Interviewer: What is the target?

Designer: It is a low molecular weight protein arginine phosphatase from Alicyclobacillus, a type of enzyme that removes phosphate from phosphorylated arginine.

Interviewer: The target sequence is: MQILFVCTGNTCRSPMAAALARHHAAIHGLDATIDSAGIYAVPGQPMTPLATDALIRRHVVVPQHNSKPVSPSLISDADFIFTMTTSHKADLLREFPGAAGKTYTLREFVEGGAAGDVPDPFGGPAEVYEACADALNSVVEQLIRKLAEEQGR

The starting design, a 91-residue minibinder, is: SEEMEEFLRHMHAGLSNLVEKAMERAREGASGDARRKAEEAAEFAPSFDSLSEEDTDLMIDLLIGAGTPEEQLALRRILRKYHELMEEARQ

A model of the two together, with the target as the first chain:
């Protein structure tokens, strides 16, 4: 199972979501390859320090991360694509319309259609990153448990 | 809009990084053409709040000469989205 998390810059939300997903996959026994990318990412940027701090406080392994733009191979290889916002989903599907059947806004998939977007912490203070990490941790755990049940069938 | 404000923050950081890396490569031993283009770009401090066609052309020329294919892709996507958002804001 190949899971791709997508945000704007691939330095905050999507790499945090991927790290949290790997953490919960180990706990709940999901056999998955988990990656992240950004629609408007420039390559080679590390995770922002405040995002790294948020993972450390939650005892989640901080990966060696380099940002990358979404590519045709990442899209083709993914079984599931989870975007942080409705705008991300729309932008991704404009470039990759064939991915419509496997691309979801993260909170819509987990919590249902009225759940909303994951707000962008970029440029904000530490408490905004901590709130984002809490929201991602909750929704990503629910996602991983759901996918682990599906995989065990 | 929140979408526009989010995009512009990421665009500013991303374009600054692309230009800085390409200029470093051009100075370190790229071909004479790439170095010349980097020096022309160094004379511009583009406003990422409002990109002119001239600034856009300079960034494209710099990344053709000293940018990787992945960096060129990033530049194209960023500029396309910027143009779309500016067009929407104009109505």
């Amino acid at each position: 199972m190949q899971i791709l998390f997508v945000c704007t810059g691939n330095t905050c939300r999507s790499p945090m979501a991927a790290a949290l997903a790997r953490h919960h996959a180990a706990i709940h026994g999901l056999d998955a390859t988990i990656d992240s990318a950004g629609i408007y990412a420039v390559p080679g940027q590390p995770m922002t320090p405040l995002a790294t701090d948020a993972l450390i406080r939650r005892h989640v392994v901080v990966p060696q991360h380099n940002s990358k733009p979404v590519s045709p191979s990442l899209i083709s290889d993914a079984d599931f694509i989870f975007t942080m916002t409705t705008s991300h989903k729309a932008d991704l599907l404009r470039e990759f319309p064939g991915a419509a059947g496997k691309t979801y806004t993260l909170r819509e998939f987990v919590e249902g259609g009225a759940a909303g977007d994951v707000p962008d912490p970029f440029g904000g203070p530490a408490e905004v990153y901590e709130a984002c990490a809490d929201a991602l941790n909750s929704v990503v755990e629910q996602l991983i448990r759901k996918l682990a049940e599906e995989q065990g069938r | 809009s929140e979408e526009m404000e989010e995009f512009l923050r990421h665009m500013h950081a991303g374009l600054s990084n692309l230009v800085e890396k390409a200029m470093e490569r051009a100075r370190e031993g790229a071909s004479g053409d790439a170095r010349r283009k980097a020096e022309e770009a160094a004379e511009f401090a583009p406003s990422f709040d409002s990109l002119s066609e001239e600034d856009t052309d300079l960034m494209i020329d710099l990344l053709i000469g000293a940018g990787t294919p992945e960096e060129q892709l990033a530049l194209r996507r960023i500029l396309r989205k910027y143009h779309e958002l500016m067009e929407e804001a104009r109505q």

Where does it sit?

Designer: Its helices 1 and 4 lie across a site made largely of loops. The target's stretch from I39 to Q45 offers Y40, V42 and P43 for packing. Helix 1 also reaches the target's T8, R13, D120 and F122, while helix 4 meets its charged D91, R94 and E95. All structures and binding changes here are computed predictions, not laboratory measurements.

Interviewer: Each variant is built on the best design so far, the incumbent, and compared with it. What does H83R do in the binder's helix 4?

Designer: H83 has no lasting contact with the target, and predicted binding is essentially unchanged. Arginine finds no partner either, so its charge probably has little to act on. The starting design remains the incumbent.

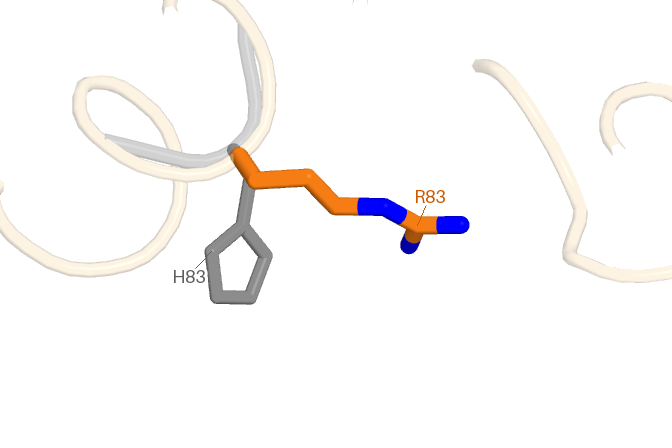
H83R is shown with no target residue near enough to draw; close-ups use gray for the old side chain, orange for the new and blue for target residues. The close-ups each come from a single predicted structure, whose polar contacts are dashed; the discussion ignores those that don't recur across predictions.

Interviewer: What about A13W with K81V?

Designer: A13, in helix 1, rests against the target's F122. K81, in helix 4, lies on the target's Y40 and forms a salt bridge with D91. The pair is predicted to impair binding and is dropped. Tryptophan still touches F122 and valine still touches Y40, but the bridge is gone, and the binder's N17 and A74 lose contact with the target's V42. The missing charge or the added bulk could be responsible.

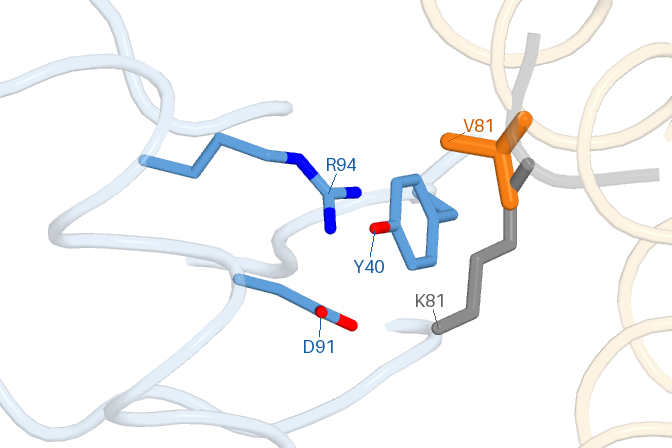
K81V is shown with the target's Y40, D91 and R94.

Interviewer: And H10S with R77K?

Designer: H10, in helix 1, fits against the target's T8 and F122 and hydrogen-bonds to D120. R77, in helix 4, lies on the target's Y40, bonds to the V70 backbone and pairs with E95. Predicted binding is much weaker, so neither edit stays. Serine only grazes D120 and F122. Lysine keeps Y40 and E95 but bonds to the I39 backbone instead, and the binder loses some packing on V42 and P43. I suspect the missing histidine ring matters, though the edits cannot be separated.

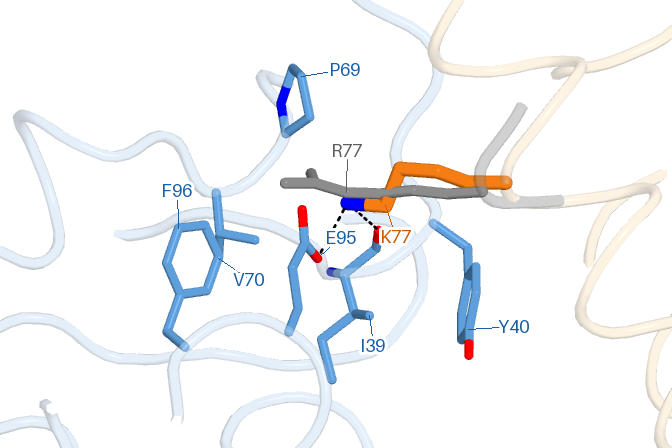
R77K is shown with the target's I39, Y40, P69, V70, E95 and F96.

Interviewer: How does E84W fare?

Designer: E84, late in helix 4, makes a salt bridge with the target's R94. Replacing it makes no appreciable difference to predicted binding, and the incumbent stands. Tryptophan merely brushes R94, which suggests that this bridge contributes little.

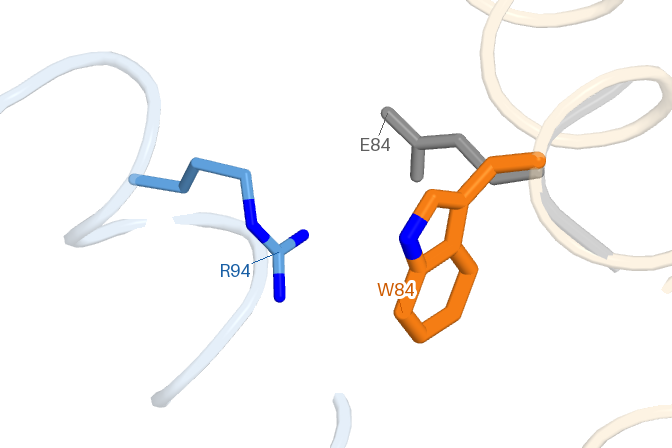
E84W is shown with the target's R94.

Interviewer: What happens with F44L?

Designer: The binder's F44, in helix 2, has no stable contact with the target. The edit is predicted to improve binding, making this the new incumbent. Leucine stays off the interface too. Elsewhere, the binder's I78 now meets the target's Y40, while E3 and N17 lose packing on the target's S87 and V42. A smaller side chain may let the helices settle differently, but that is an inference.

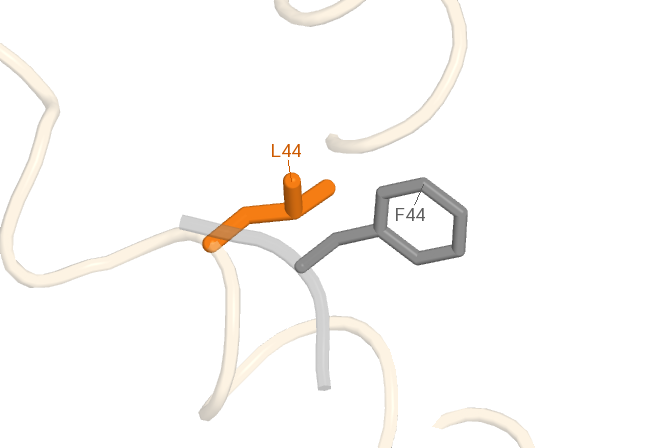
F44L is shown with no target residue within drawing range.

Interviewer: What of F7I, A13I, N17S and A74R together?

Designer: In helix 1, F7 touches the target's Y40, A13 its F122 and N17 its Q45. In helix 4, A74 sits against the target's V42. This variant is predicted to impair binding severely and is discarded. It has no reliable placement on the target, so new contacts cannot be read. Arginine might crowd a space suited to alanine, or Y40 might miss its aromatic partner, but no single edit can be blamed.

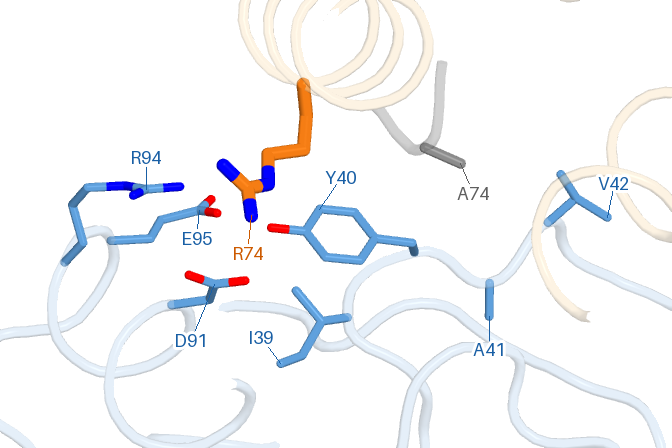
A74R is shown with the variant overlaid on the earlier design's pose, beside the target's I39, Y40, A41, V42, D91, R94 and E95.

Interviewer: And E71N?

Designer: E71, in helix 4, leans on the target's P43. With asparagine, predicted binding is weaker, so glutamate stays. The shorter side chain hardly reaches P43, although the binder's K21 gains a hydrogen bond to the target's G44 backbone. Glutamate's extra methylene probably helps cover the proline ring, though the edit also removes a charge.

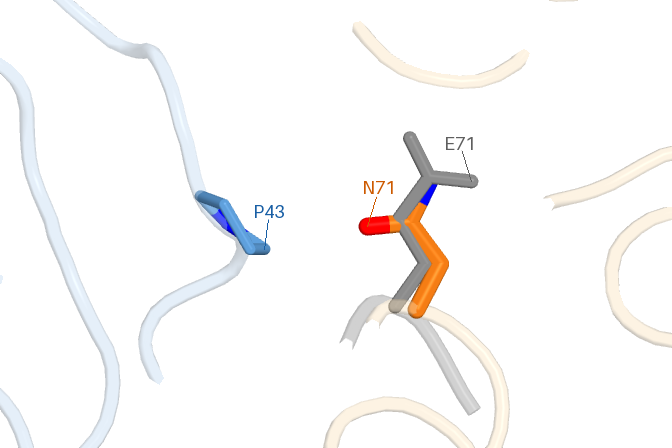
E71N is shown with the target's P43.

Interviewer: What does K81L do?

Designer: K81 still lies on the target's Y40 and pairs with D91. Predicted binding is far weaker, and the edit is rejected. The variant settles into no trustworthy pose. Lysine offers a carbon chain to the ring and a positive tip to the carboxylate, whereas leucine, like valine earlier, is purely hydrophobic. That suggests the charged tip matters.

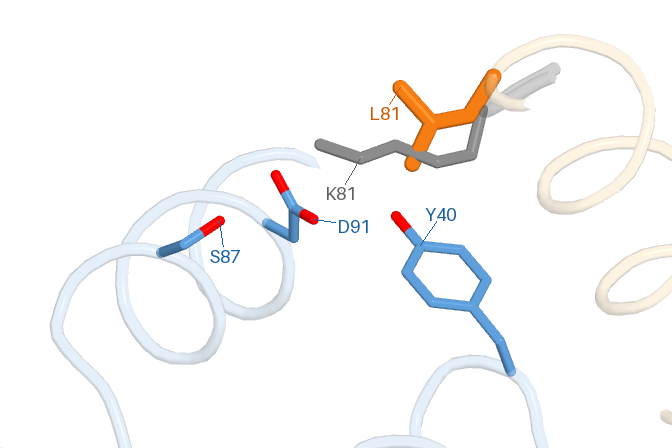
K81L is shown with the variant overlaid on the earlier design's pose, beside the target's Y40, S87 and D91.

Interviewer: How about G14A, N17H, K21Q and Y82F?

Designer: Along helix 1, G14 skims the target's V42, N17 touches Q45, and K21 hydrogen-bonds to the P43 backbone. Y82, in helix 4, has no regular target partner. Together the edits are predicted to improve binding, and all are carried forward.

A14 now presses on the target's V42. H17 bonds to the P43 backbone and lies against G44 and Q45, while Q21 and F82 make no lasting contact. The binder's A13 backbone also bonds to the target's Q45, and R77 engages its I39. A closer fit to this loop is the likely reason, but the credit belongs to the group.

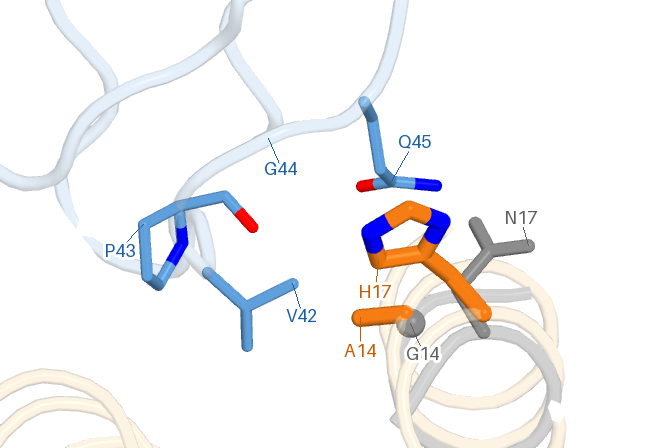
N17H and G14A are shown with the target's V42, P43, G44 and Q45.

Interviewer: What is the effect of R9H?

Designer: R9, in helix 1, forms a salt bridge with the target's D120, lies against F122 and bonds to its backbone. Predicted binding holds about level, and R9 is retained. Histidine keeps only the F122 packing, while helix 4 trades contact with the target's I39 for P69 and V70. Arginine's polar links may be dispensable, or those shifts may compensate.

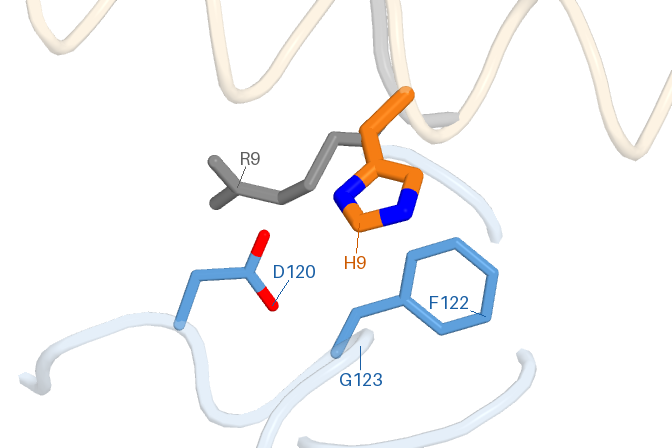
R9H is shown with the target's D120, F122 and G123.

Interviewer: And E71D?

Designer: E71 again starts out against the target's P43. The edit is predicted to impair binding and is not kept. Aspartate scarcely meets the proline, and the binder's R80 loses a salt bridge with the target's E95. Since both aspartate and asparagine fall short, reach seems to matter more here than charge.

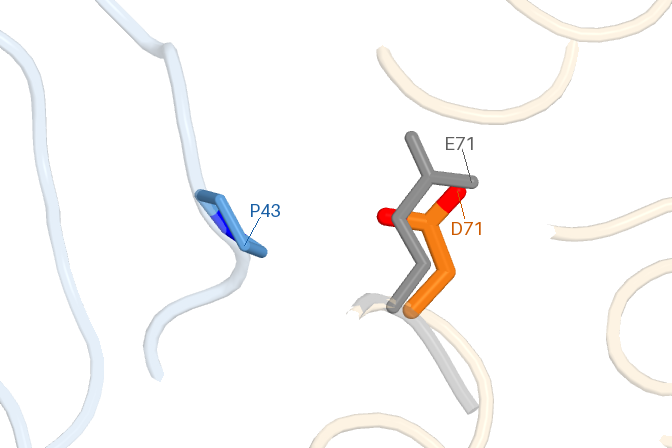
E71D is shown with the target's P43.

Interviewer: What if E71D comes with I78L?

Designer: E71 touches the target's P43, and I78, further along helix 4, touches its Y40. Predicted binding is weaker, leaving the incumbent in place. Leucine maintains the Y40 contact, aspartate again only grazes P43, and the binder's R77 lets go of the target's I39 while packing against V70. E71D alone could account for the result, and leucine does not rescue it.

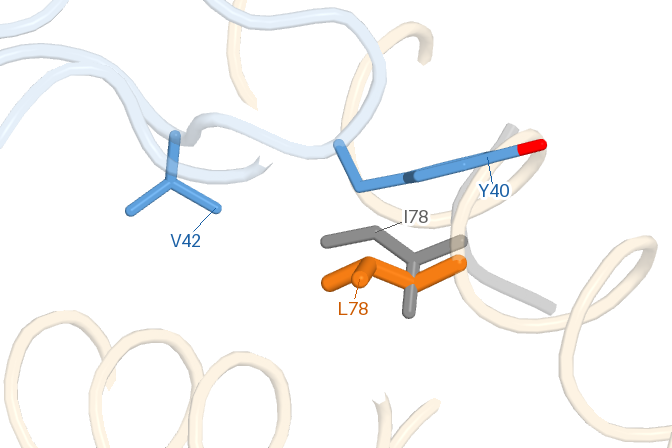
I78L is shown with the target's Y40 and V42.

Interviewer: How do H12E and H17R fare?

Designer: Both are in helix 1. H12 has no consistent target contact, while H17 bonds to the target's P43 backbone and covers G44 and Q45. Predicted binding is much weaker, and both histidines stay. E12 finds no partner, and R17 keeps only Q45, with the binder's Q21 taking over the bond to P43. The binder's R9 also loses its polar links to the target's D120 and F122. A compact ring may fit this loop better, or the new glutamate may distract nearby R9.

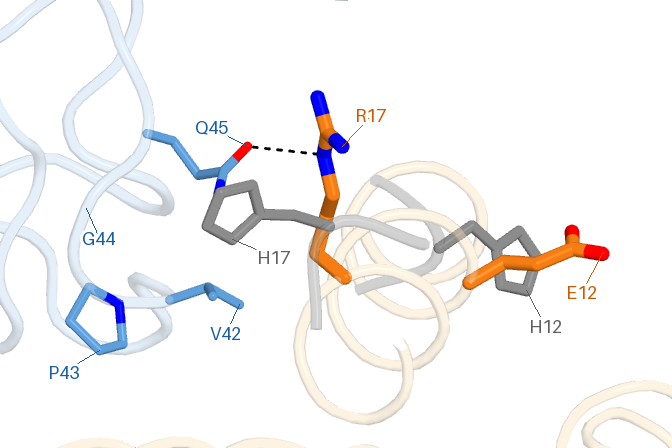
H17R and H12E are shown with the target's V42, P43, G44 and Q45.

Interviewer: What about F48I with L58R?

Designer: F48, in a binder loop, and L58, in helix 3, both lack steady contact with the target. Predicted binding is stronger, and the variant becomes the incumbent. Neither new residue engages the target, so the contacts do not explain the gain.

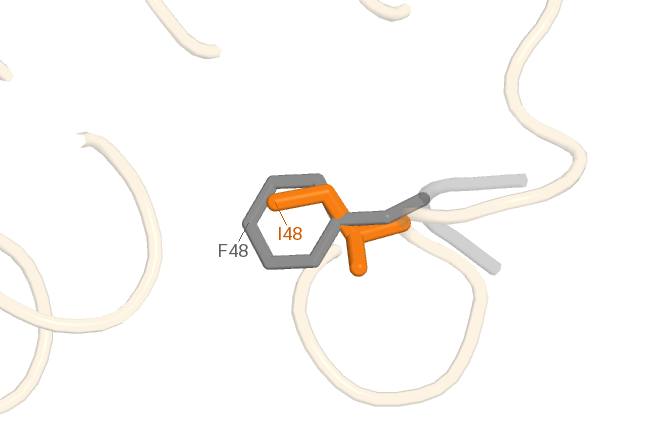
F48I is shown with no target residue close enough to appear.

Interviewer: And A14F with L18A?

Designer: A14 and L18, a turn apart in helix 1, both rest on the target's V42. The pair is predicted to impair binding and is set aside. Phenylalanine spreads across the target's T8, G9, Y40, A41 and V42, but A18 loses contact. The binder's A13 also gives up its bond to the target's Q45, and H17 exchanges G44 for V42. The ring may push the loop out of register, or the leucine may be missed. Either way, touching more residues does not ensure a better fit.

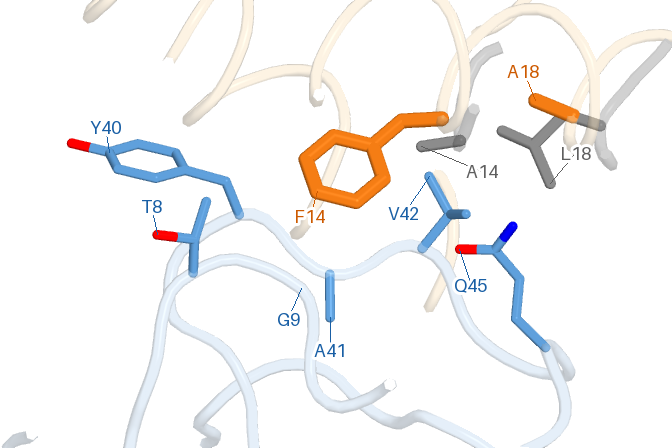
A14F and L18A are shown with the target's T8, G9, Y40, A41, V42 and Q45.

Interviewer: Which design is best overall?

Designer: It is the one carrying G14A, N17H, K21Q, F44L, F48I, L58R and Y82F. Its interface is confidently modelled, and predicted binding is far stronger than at the start. Its sequence is: SEEMEEFLRHMHAALSHLVEQAMERAREGASGDARRKAEEAAELAPSIDSLSEEDTDRMIDLLIGAGTPEEQLALRRILRKFHELMEEARQ

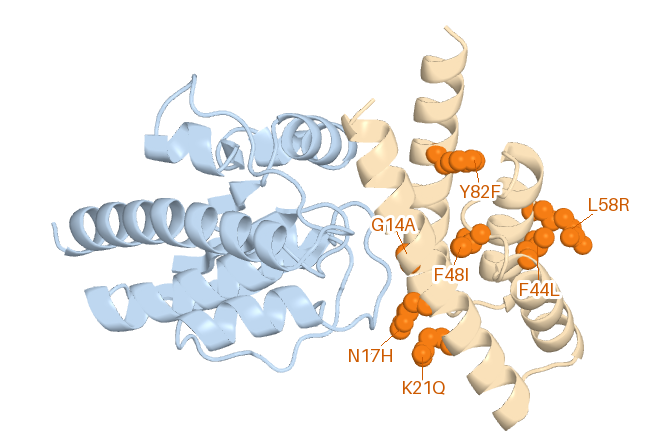
The final complex is shown with the target in pale blue, the binder in pale orange and side chains that differ from the start as orange spheres.

Interviewer: So what does this target want from a binder?

Designer: The predictions favor a close fit around its loop from I39 to Q45. The binder's F7, I78, R77 and K81 surround the target's Y40, with the long, positive R77 and K81 also reaching its E95 and D91. Position 81 appears to need that charge, and position 71 needs enough length to reach the target's P43.

Combined edits give less certain support to small A14 and A74 and hydrophobic L18 against the target's V42, histidine at 17 along its P43 to Q45, and histidine at 10 by its T8, D120 and F122. Binder positions 9, 83 and 84 tolerate the replacements tried, and edits away from the interface can help.

The predictions argue against shortening E71 or making position 81 purely hydrophobic and, more tentatively, against replacing H10 or H17 or putting bulk at binder positions 13, 14 and 74.